Side-chain swaps in a minibinder against a DUF2258 protein

The target is a DUF2258 domain-containing protein from Thermoprotei.

Target sequence: MEDLLKQLNVVLDAIETGIKEKKFPETIRLYVQQLDRRIREFLTAVEVSVQENTIQTPISPSSRSALYNLRKAYYATLSRLVKEARVDKNRSLEEWRRAVSRIIEEYDRRGLSETPSKIILSYEIKDEGGVRYIALKEVRIFYFELEGILKVDVSSSEAPAQPGQPT

Starting binder sequence: SRLYRETASLIRQVLAGAARLLAFADASVRAREARGRGEGDPPAERRAERESAALTKVTFRLAKRLTYVVLMYVDERRRRAAQ

The two are predicted to dock like this:
Amino acid sequence: MEDLLKQLNVVLDAIETGIKEKKFPETIRLYVQQLDRRIREFLTAVEVSVQENTIQTPISPSSRSALYNLRKAYYATLSRLVKEARVDKNRSLEEWRRAVSRIIEEYDRRGLSETPSKIILSYEIKDEGGVRYIALKEVRIFYFELEGILKVDVSSSEAPAQPGQPT
Amino acid sequence: SRLYRETASLIRQVLAGAARLLAFADASVRAREARGRGEGDPPAERRAERESAALTKVTFRLAKRLTYVVLMYVDERRRRAAQ
């Protein structure tokens, strides 16, 4: 797995060089840029998701469900870090409340409130003036939209009846 | 596991698509250089550009699917770590 991800990084570096040097025809250059950006975002999401300092939700059917799941996971993490790392609860909750407000605004602005999503929240523990707290770094929202509907007719097509037809 | 095999297969397909795009980029440079020498074939160049756009769209769809497969891979990895 890691070897394949390394190969993907090498190939993306080559694509980015080709974009910079204008090797791609103008008619497809925007599509190649969008592809490169998408794969880079994907690779970053993989790297972040395996880091120790993340809080994650399952795929949730709506933003309300995703945020409910995120809140539960955040509070469990906060409770543990208060006990184990002497994290200040109130200072950490200030960061949390601001983050939630911004996540809600982004869901609303993008029209994703009723779209299935998964949230990955990265954090670090900071110490400012002797106060340790959960400093939230960034939030990645993976959202899922209906790609298409394939209609397959599975009703019988009748050929003219022919007795003794082999099967 | 099955998720590892599916993820690896999709990454290999994306790698293959991206490698074809790089080969197309090199061919495009050579075609433009030949055109500068009066040896160009504009109809062939337009066909190649349409084929490259189609290849880009296929590769882009595979990259979208990789997000879903990676979420399953991450969940599997976390589940194993909890055991």
């Amino acid at each position: 797995m890691e070897d394949l991800l390394k190969q993907l990084n090498v190939v993306l570096d080559a694509i980015e060089t080709g974009i910079k040097e204008k090797k791609f025809p103008e008619t497809i250059r925007l599509y190649v840029q969008q592809l490169d950006r998408r794969i880079r975002e994907f690779l970053t999401a993989v790297e972040v998701s395996v880091q120790e300092n993340t809080i994650q939700t399952p795929i949730s059917p709506s933003s309300r469900s995703a945020l409910y799941n995120l809140r539960k996971a955040y509070y469990a993490t906060l409770s543990r870090l208060v006990k184990e790392a002497r994290v200040d609860k109130n200072r950490s909750l200030e960061e949390w409340r601001r983050a939630v407000s911004r996540i809600i605004e982004e869901y609303d602005r993008r029209g994703l409130s009723e779209t299935p999503s998964k949230i990955i929240l990265s954090y670090e523990i900071k110490d400012e003036g002797g106060v340790r707290y959960i400093a939230l770094k960034e939030v990645r929202i993976f959202y899922f939209e209906l790609e298409g509907i394939l209609k397959v007719d599975v009703s019988s097509s009748e050929a003219p009846a022919q007795p003794g037809q082999p099967t | 596991s099955r998720l590892y095999r599916e993820t690896a297969s999709l990454i290999r397909q994306v790698l293959a698509g991206a490698a074809r795009l790089l080969a197309f980029a090199d061919a495009s440079v050579r075609a433009r250089e030949a055109r500068g020498r009066g040896e160009g074939d504009p109809p062939a160049e337009r066909r190649a550009e349409r084929e490259s756009a189609a290849l880009t769209k296929v590769t882009f769809r595979l990259a979208k699917r990789l997000t879903y497969v990676v979420l399953m891979y991450v969940d599997e990895r976390r589940r194993r770590a909890a055991q």

All structures and binding outcomes here are computational estimates, and none has been measured.

What does p.Phe24Trp, in the binder's first helix, do to the starting design?

Result: The variant is a poorer predicted binder, so the start remains the parent, the best design so far. Binder Phe24 rests against target Pro25 and Ile28, whereas tryptophan finds no stable contact. Its larger double ring probably fits this hydrophobic patch less well.

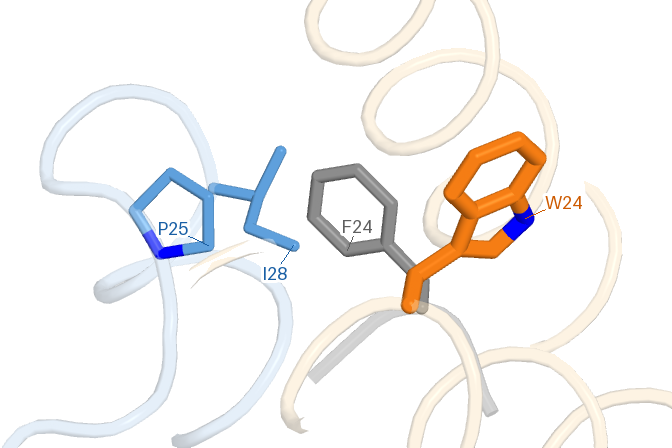
The p.Phe24Trp swap, with the old side chain gray, the new one orange, and target Pro25 and Ile28 blue. Only one of the repeated predictions is pictured each time, with dashes for its possible hydrogen bonds; the description keeps to bonds found in a majority of the models.

How does p.Leu71Pro, in the second helix, fare?

Result: It gives a better predicted binder, which becomes the parent. Proline gives up leucine's contacts with target Lys118 and Phe142. Elsewhere, binder Tyr73 gains target Met1 and Val46, while contacts with target Thr27 and Phe144 are lost. Proline usually disrupts helices, and these contacts do not readily explain the improvement.

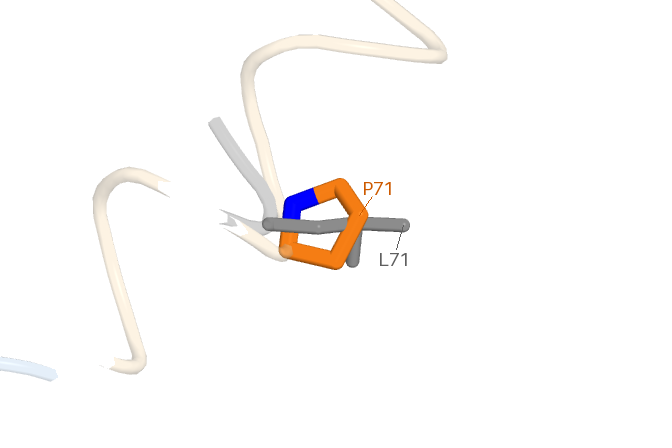
The p.Leu71Pro swap, with the old binder overlaid on the new pose and no target residue near enough to draw.

What follows from enlarging a first-helix side chain with p.Ala8Ile?

Result: Predicted binding is about the same, and the parent stays. Binder Ala8 only grazes target Met1 and Leu4. Isoleucine packs against that leucine, but binder Thr7 and Arg12 lose their contacts in the same area, so the changes may cancel.

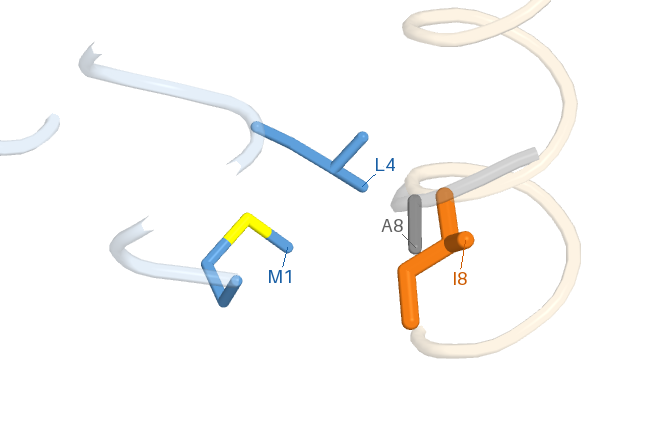
The p.Ala8Ile swap beside target Met1 and Leu4.

What happens when p.Asp26Gln, p.Thr67Asp and p.Arg77Met come together?

Result: This is a comparable predicted binder and is not kept. Binder position 26 loses a faint contact with target Lys23. In the second helix, Asp67 replaces threonine's hydrogen bond to target Arg38 with a salt bridge, and Met77 settles against target Val50, which arginine only brushed. Both pairings are chemically sensible, yet the set brings no net gain.

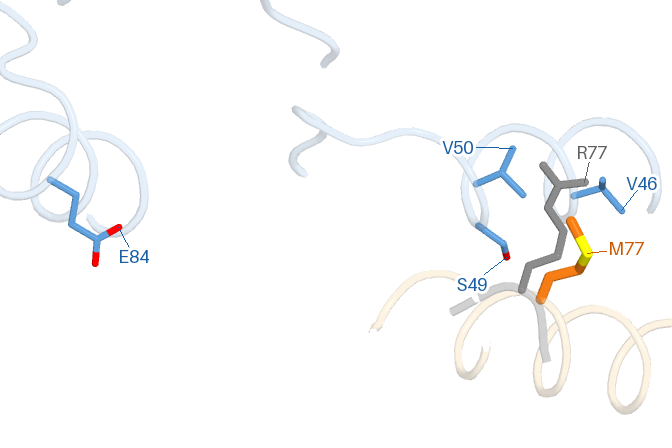
The p.Arg77Met swap with target Val46, Ser49, Val50 and Glu84.

How does a variant with p.Leu15Gln, p.Thr59Ile and p.Leu66Tyr compare?

Result: A far poorer predicted binder emerges, and the parent stands. Binder Leu15 lay against target Gln7, Leu8 and Val11; glutamine hydrogen-bonds to the first but loses the second. Binder position 59 moves from target Tyr31 and Leu35 to Arg38 and Ile39. Binder position 66 leaves target Arg38, Ile39 and Phe42 for Ala45, Val46, Ser49 and Lys118. The pose shifts, perhaps because added polarity and bulk upset the hydrophobic fit, though no single swap can be blamed.

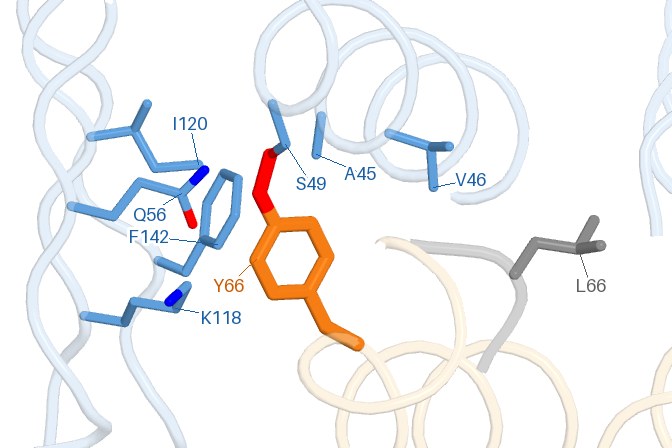
The p.Leu66Tyr swap, overlaid on the new pose, near target Ala45, Val46, Ser49 and Lys118.

What is the effect of p.Val14Ile, p.Leu21Ala and p.Arg78Trp?

Result: They make a much poorer predicted binder and are dropped. Binder Ile14 keeps valine's contact with target Ile39 and adds Leu8 and Phe42. However, binder Ala21 loses leucine's hold on target Val32, and Trp78 finds no steady partner where arginine skimmed target Glu52. A cavity left at binder position 21 is one plausible cause.

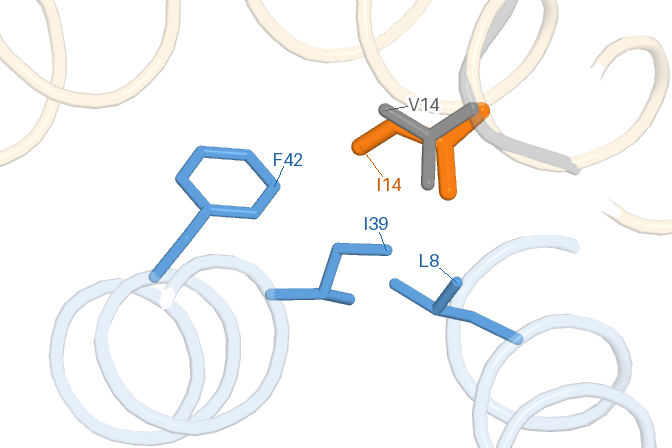
The p.Val14Ile swap, overlaid on the new pose, among target Leu8, Ile39 and Phe42.

What does adding a charge to the second helix with p.Ser52Asp do?

Result: The parent is retained, as this is a poorer predicted binder. Binder Ser52 hydrogen-bonds to target Thr27, while aspartate loses that bond and only just reaches target Ile28. A small hydroxyl probably suits this spot better than a carboxylate, which is costly to shield from water.

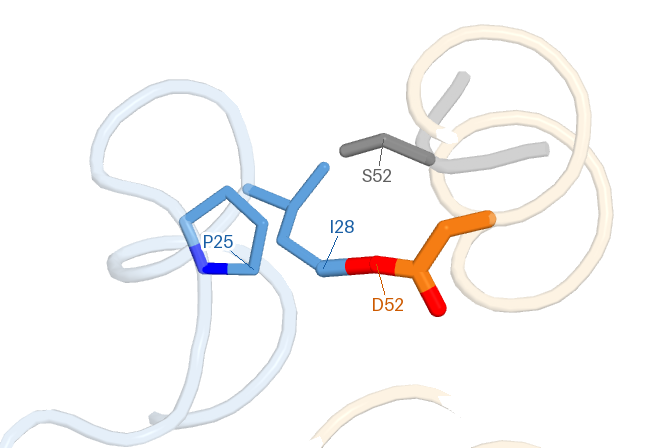
The p.Ser52Asp swap, overlaid on the new pose, by target Pro25 and Ile28.

Back in the first helix, how does p.Ala8Leu fare?

Result: Leucine yields a poorer predicted binder and is not kept. It packs against target Met1, which alanine hardly reached, but binder Thr7 loses that same partner and binder Ala25 loses target Lys23. Since isoleucine was tolerated here, shape seems to matter more than size.

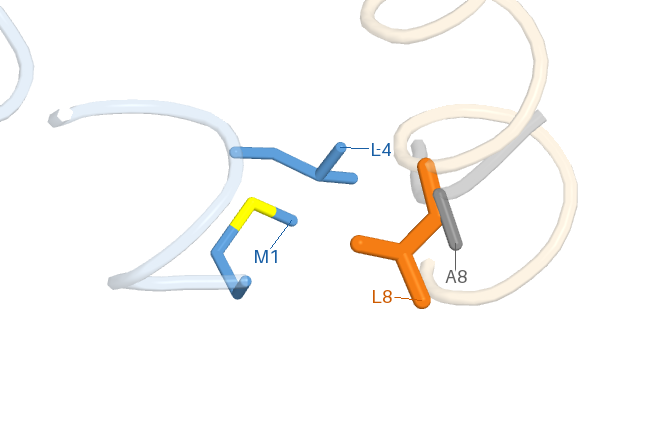
The p.Ala8Leu swap, overlaid on the new pose, with target Met1 and Leu4.

What comes of replacing a second-helix hydroxyl through p.Thr56Ile?

Result: The variant is about as good a predicted binder as the parent, which stays. Isoleucine preserves threonine's contact with target Tyr31 and adds target Ile28, while binder Tyr73 loses target Met1. The site appears to accept either beta-branched side chain.

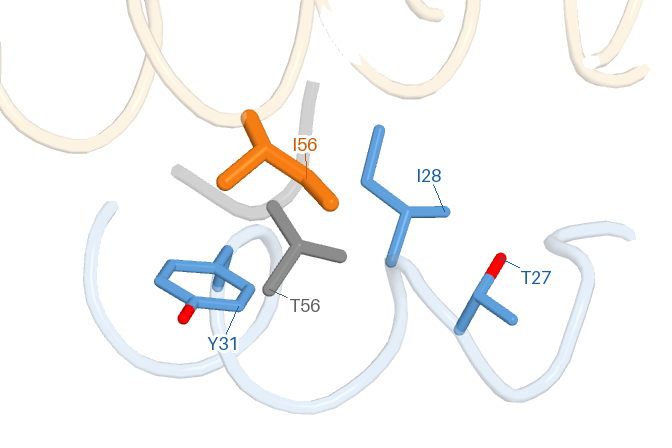
The p.Thr56Ile swap near target Thr27, Ile28 and Tyr31.

How do the aromatic swaps p.Asp26Trp, p.Val29Trp and p.Arg78Phe work together?

Result: The combination is a poorer predicted binder and is set aside. The binder's new tryptophans meet target Lys23 much as aspartate and valine did, and Phe78 loses arginine's marginal contact with target Glu52. The rings find no new partners, and removing charges complementary to the target may cost something.

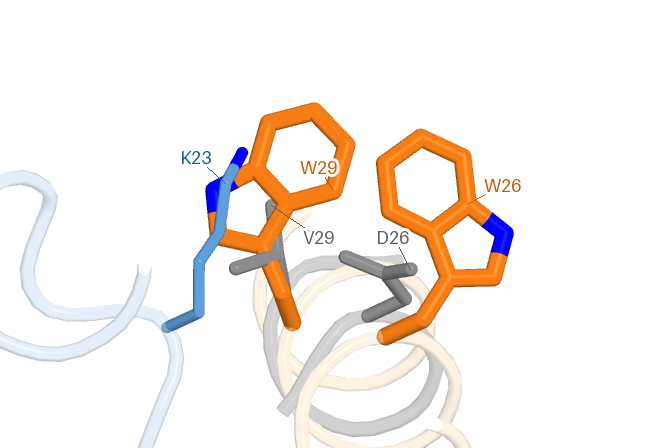
The p.Val29Trp and p.Asp26Trp swaps, overlaid on the new pose, beside target Lys23.

What about p.Tyr4Ile, p.Val29Ala and p.Arg77Leu?

Result: This too is a poorer predicted binder, leaving the parent in place. Binder position 4 skims target Met1 either way. Binder Ala29 largely loses valine's packing against target Lys23. Binder Leu77 sits more closely on target Val46 and Ser49 than arginine did, but binder Tyr73 lets go of that valine. The losses may outweigh the gain.

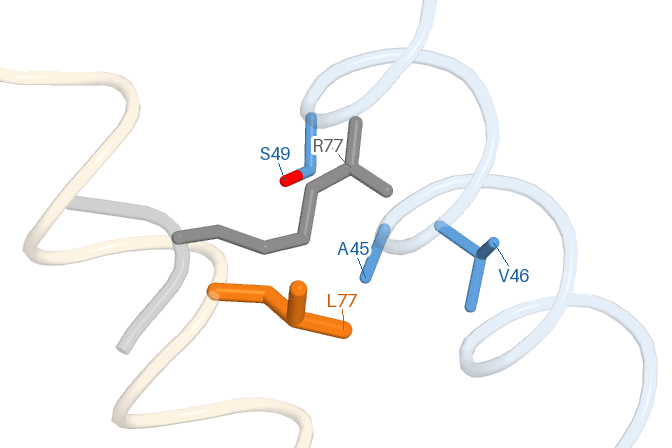
The p.Arg77Leu swap, overlaid on the new pose, with target Ala45, Val46 and Ser49.

Where do p.Leu15Arg, p.Asp26Tyr and p.Arg77Glu leave the design?

Result: It is a far poorer predicted binder, so none is carried forward. The complex cannot be modelled reliably, leaving the new contacts unknown. In the parent, Asp26 and Arg77 touch the target only lightly, while Leu15 nestles against target Gln7, Leu8 and Val11. A charge on that largely nonpolar surface is the likeliest cause, consistent with the glutamine variant, although neither isolates position 15.

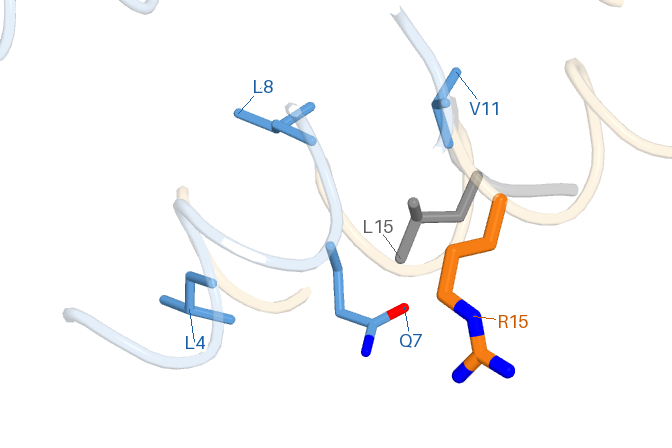
The p.Leu15Arg swap with target Leu4, Gln7, Leu8 and Val11.

What happens with p.Ala8Ile, p.Val70Tyr and p.Pro71Leu?

Result: The variant is a far better predicted binder and becomes the parent. Binder Val70 touched only target Phe42; tyrosine also covers target Ala45 and Val46 and hydrogen-bonds to Ser49. The restored binder Leu71 packs against target Lys118, Phe142 and Phe144, where proline had no stable contact, and binder Ile8 firms up alanine's light touch on target Met1 and Leu4. Isoleucine alone changed little, which points toward positions 70 and 71, but the contributions cannot be separated.

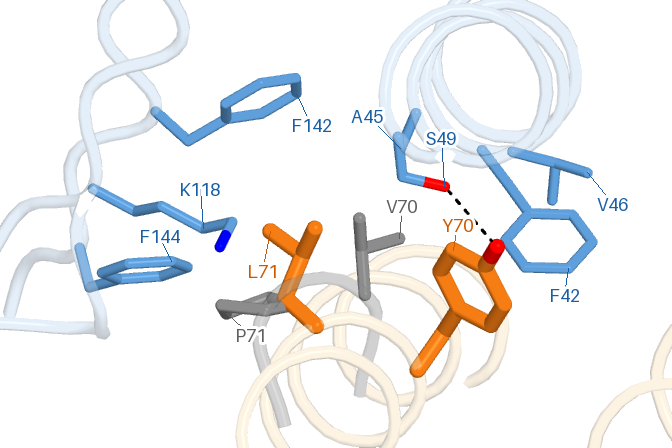
The p.Val70Tyr and p.Pro71Leu swaps, overlaid on the new pose, with target Phe42, Ala45, Val46, Ser49, Lys118, Phe142 and Phe144.

How does this parent respond to p.Ile11Asp, p.Arg61Val and p.Val74His?

Result: Predicted binding hardly changes, and the swaps are not kept. Binder Asp11 retains target Leu4 but loses isoleucine's contacts with Leu8 and Phe42. Binder His74 keeps valine's packing on target Ser49 and adds hydrogen bonds to that residue's backbone and to target Gln56, possibly compensating. Binder position 61 has no lasting target contact either way.

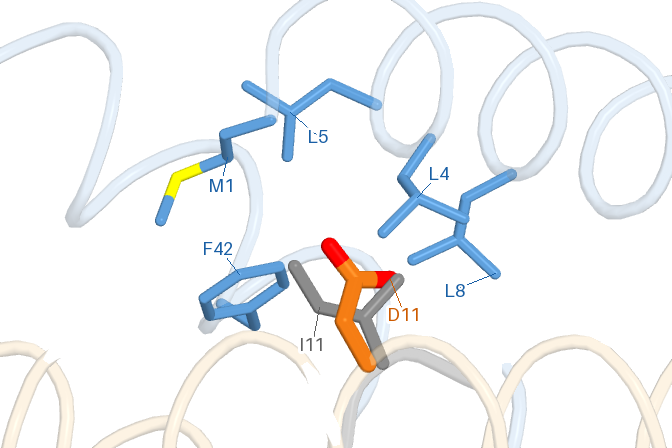
The p.Ile11Asp swap among target Met1, Leu4, Leu5, Leu8 and Phe42.

What do p.Leu21Met, p.Thr67Val and p.Tyr70Leu produce?

Result: They produce a much poorer predicted binder, and the parent stands. Binder Met21 keeps target Val32 but trades Phe24 for Leu35. Binder Val67 packs against target Phe42 and Phe142, whereas threonine made only glancing contacts. Binder Leu70 keeps tyrosine's nonpolar partners but cannot hydrogen-bond to target Ser49. That bond may matter, though the other swaps could share the blame.

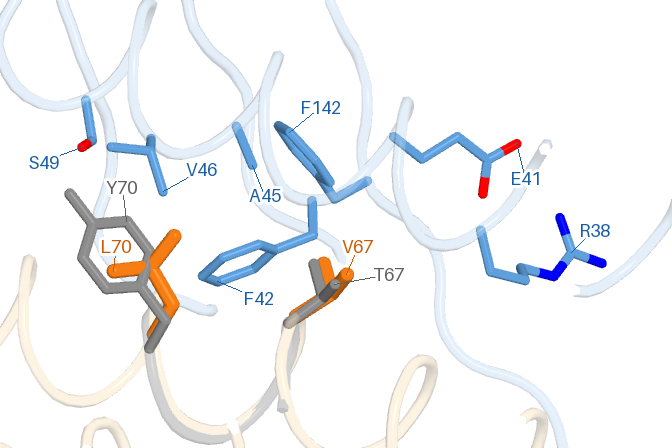
The p.Tyr70Leu and p.Thr67Val swaps near target Phe42, Ala45, Val46, Ser49 and Phe142.

The best design overall, a far better predicted binder than the start, differs from it by p.Ala8Ile and p.Val70Tyr: SRLYRETISLIRQVLAGAARLLAFADASVRAREARGRGEGDPPAERRAERESAALTKVTFRLAKRLTYVYLMYVDERRRRAAQ

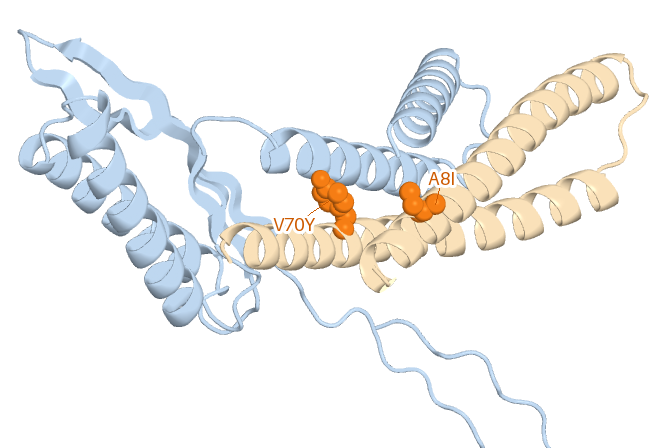
The whole final complex, with the target pale blue, the binder pale orange, and binder Ile8 and Tyr70 as orange spheres.

The predictions favor a broad, closely fitted hydrophobic face. On the binder's first helix, that means aliphatic side chains such as Ile8 against target Met1 and Leu4, Leu15 against target Leu8 and Val11, and Leu21 against target Phe24 and Val32. Binder position 24 favors phenylalanine against target Pro25 and Ile28.

On the second helix, they favor a small hydroxyl at position 52, Leu66 against target Phe42, and Tyr70, whose ring covers nonpolar surface while it hydrogen-bonds to target Ser49. Alongside that tyrosine, binder Leu71 reaches target Phe142 and Phe144, although proline did better when position 70 was valine.

The predictions argue against tryptophan at binder position 24, aspartate at 52 and leucine at 8. Less certainly, because the swaps came in groups, they disfavor a polar or charged residue at 15, alanine at 21, tyrosine at 66 and leucine at 70.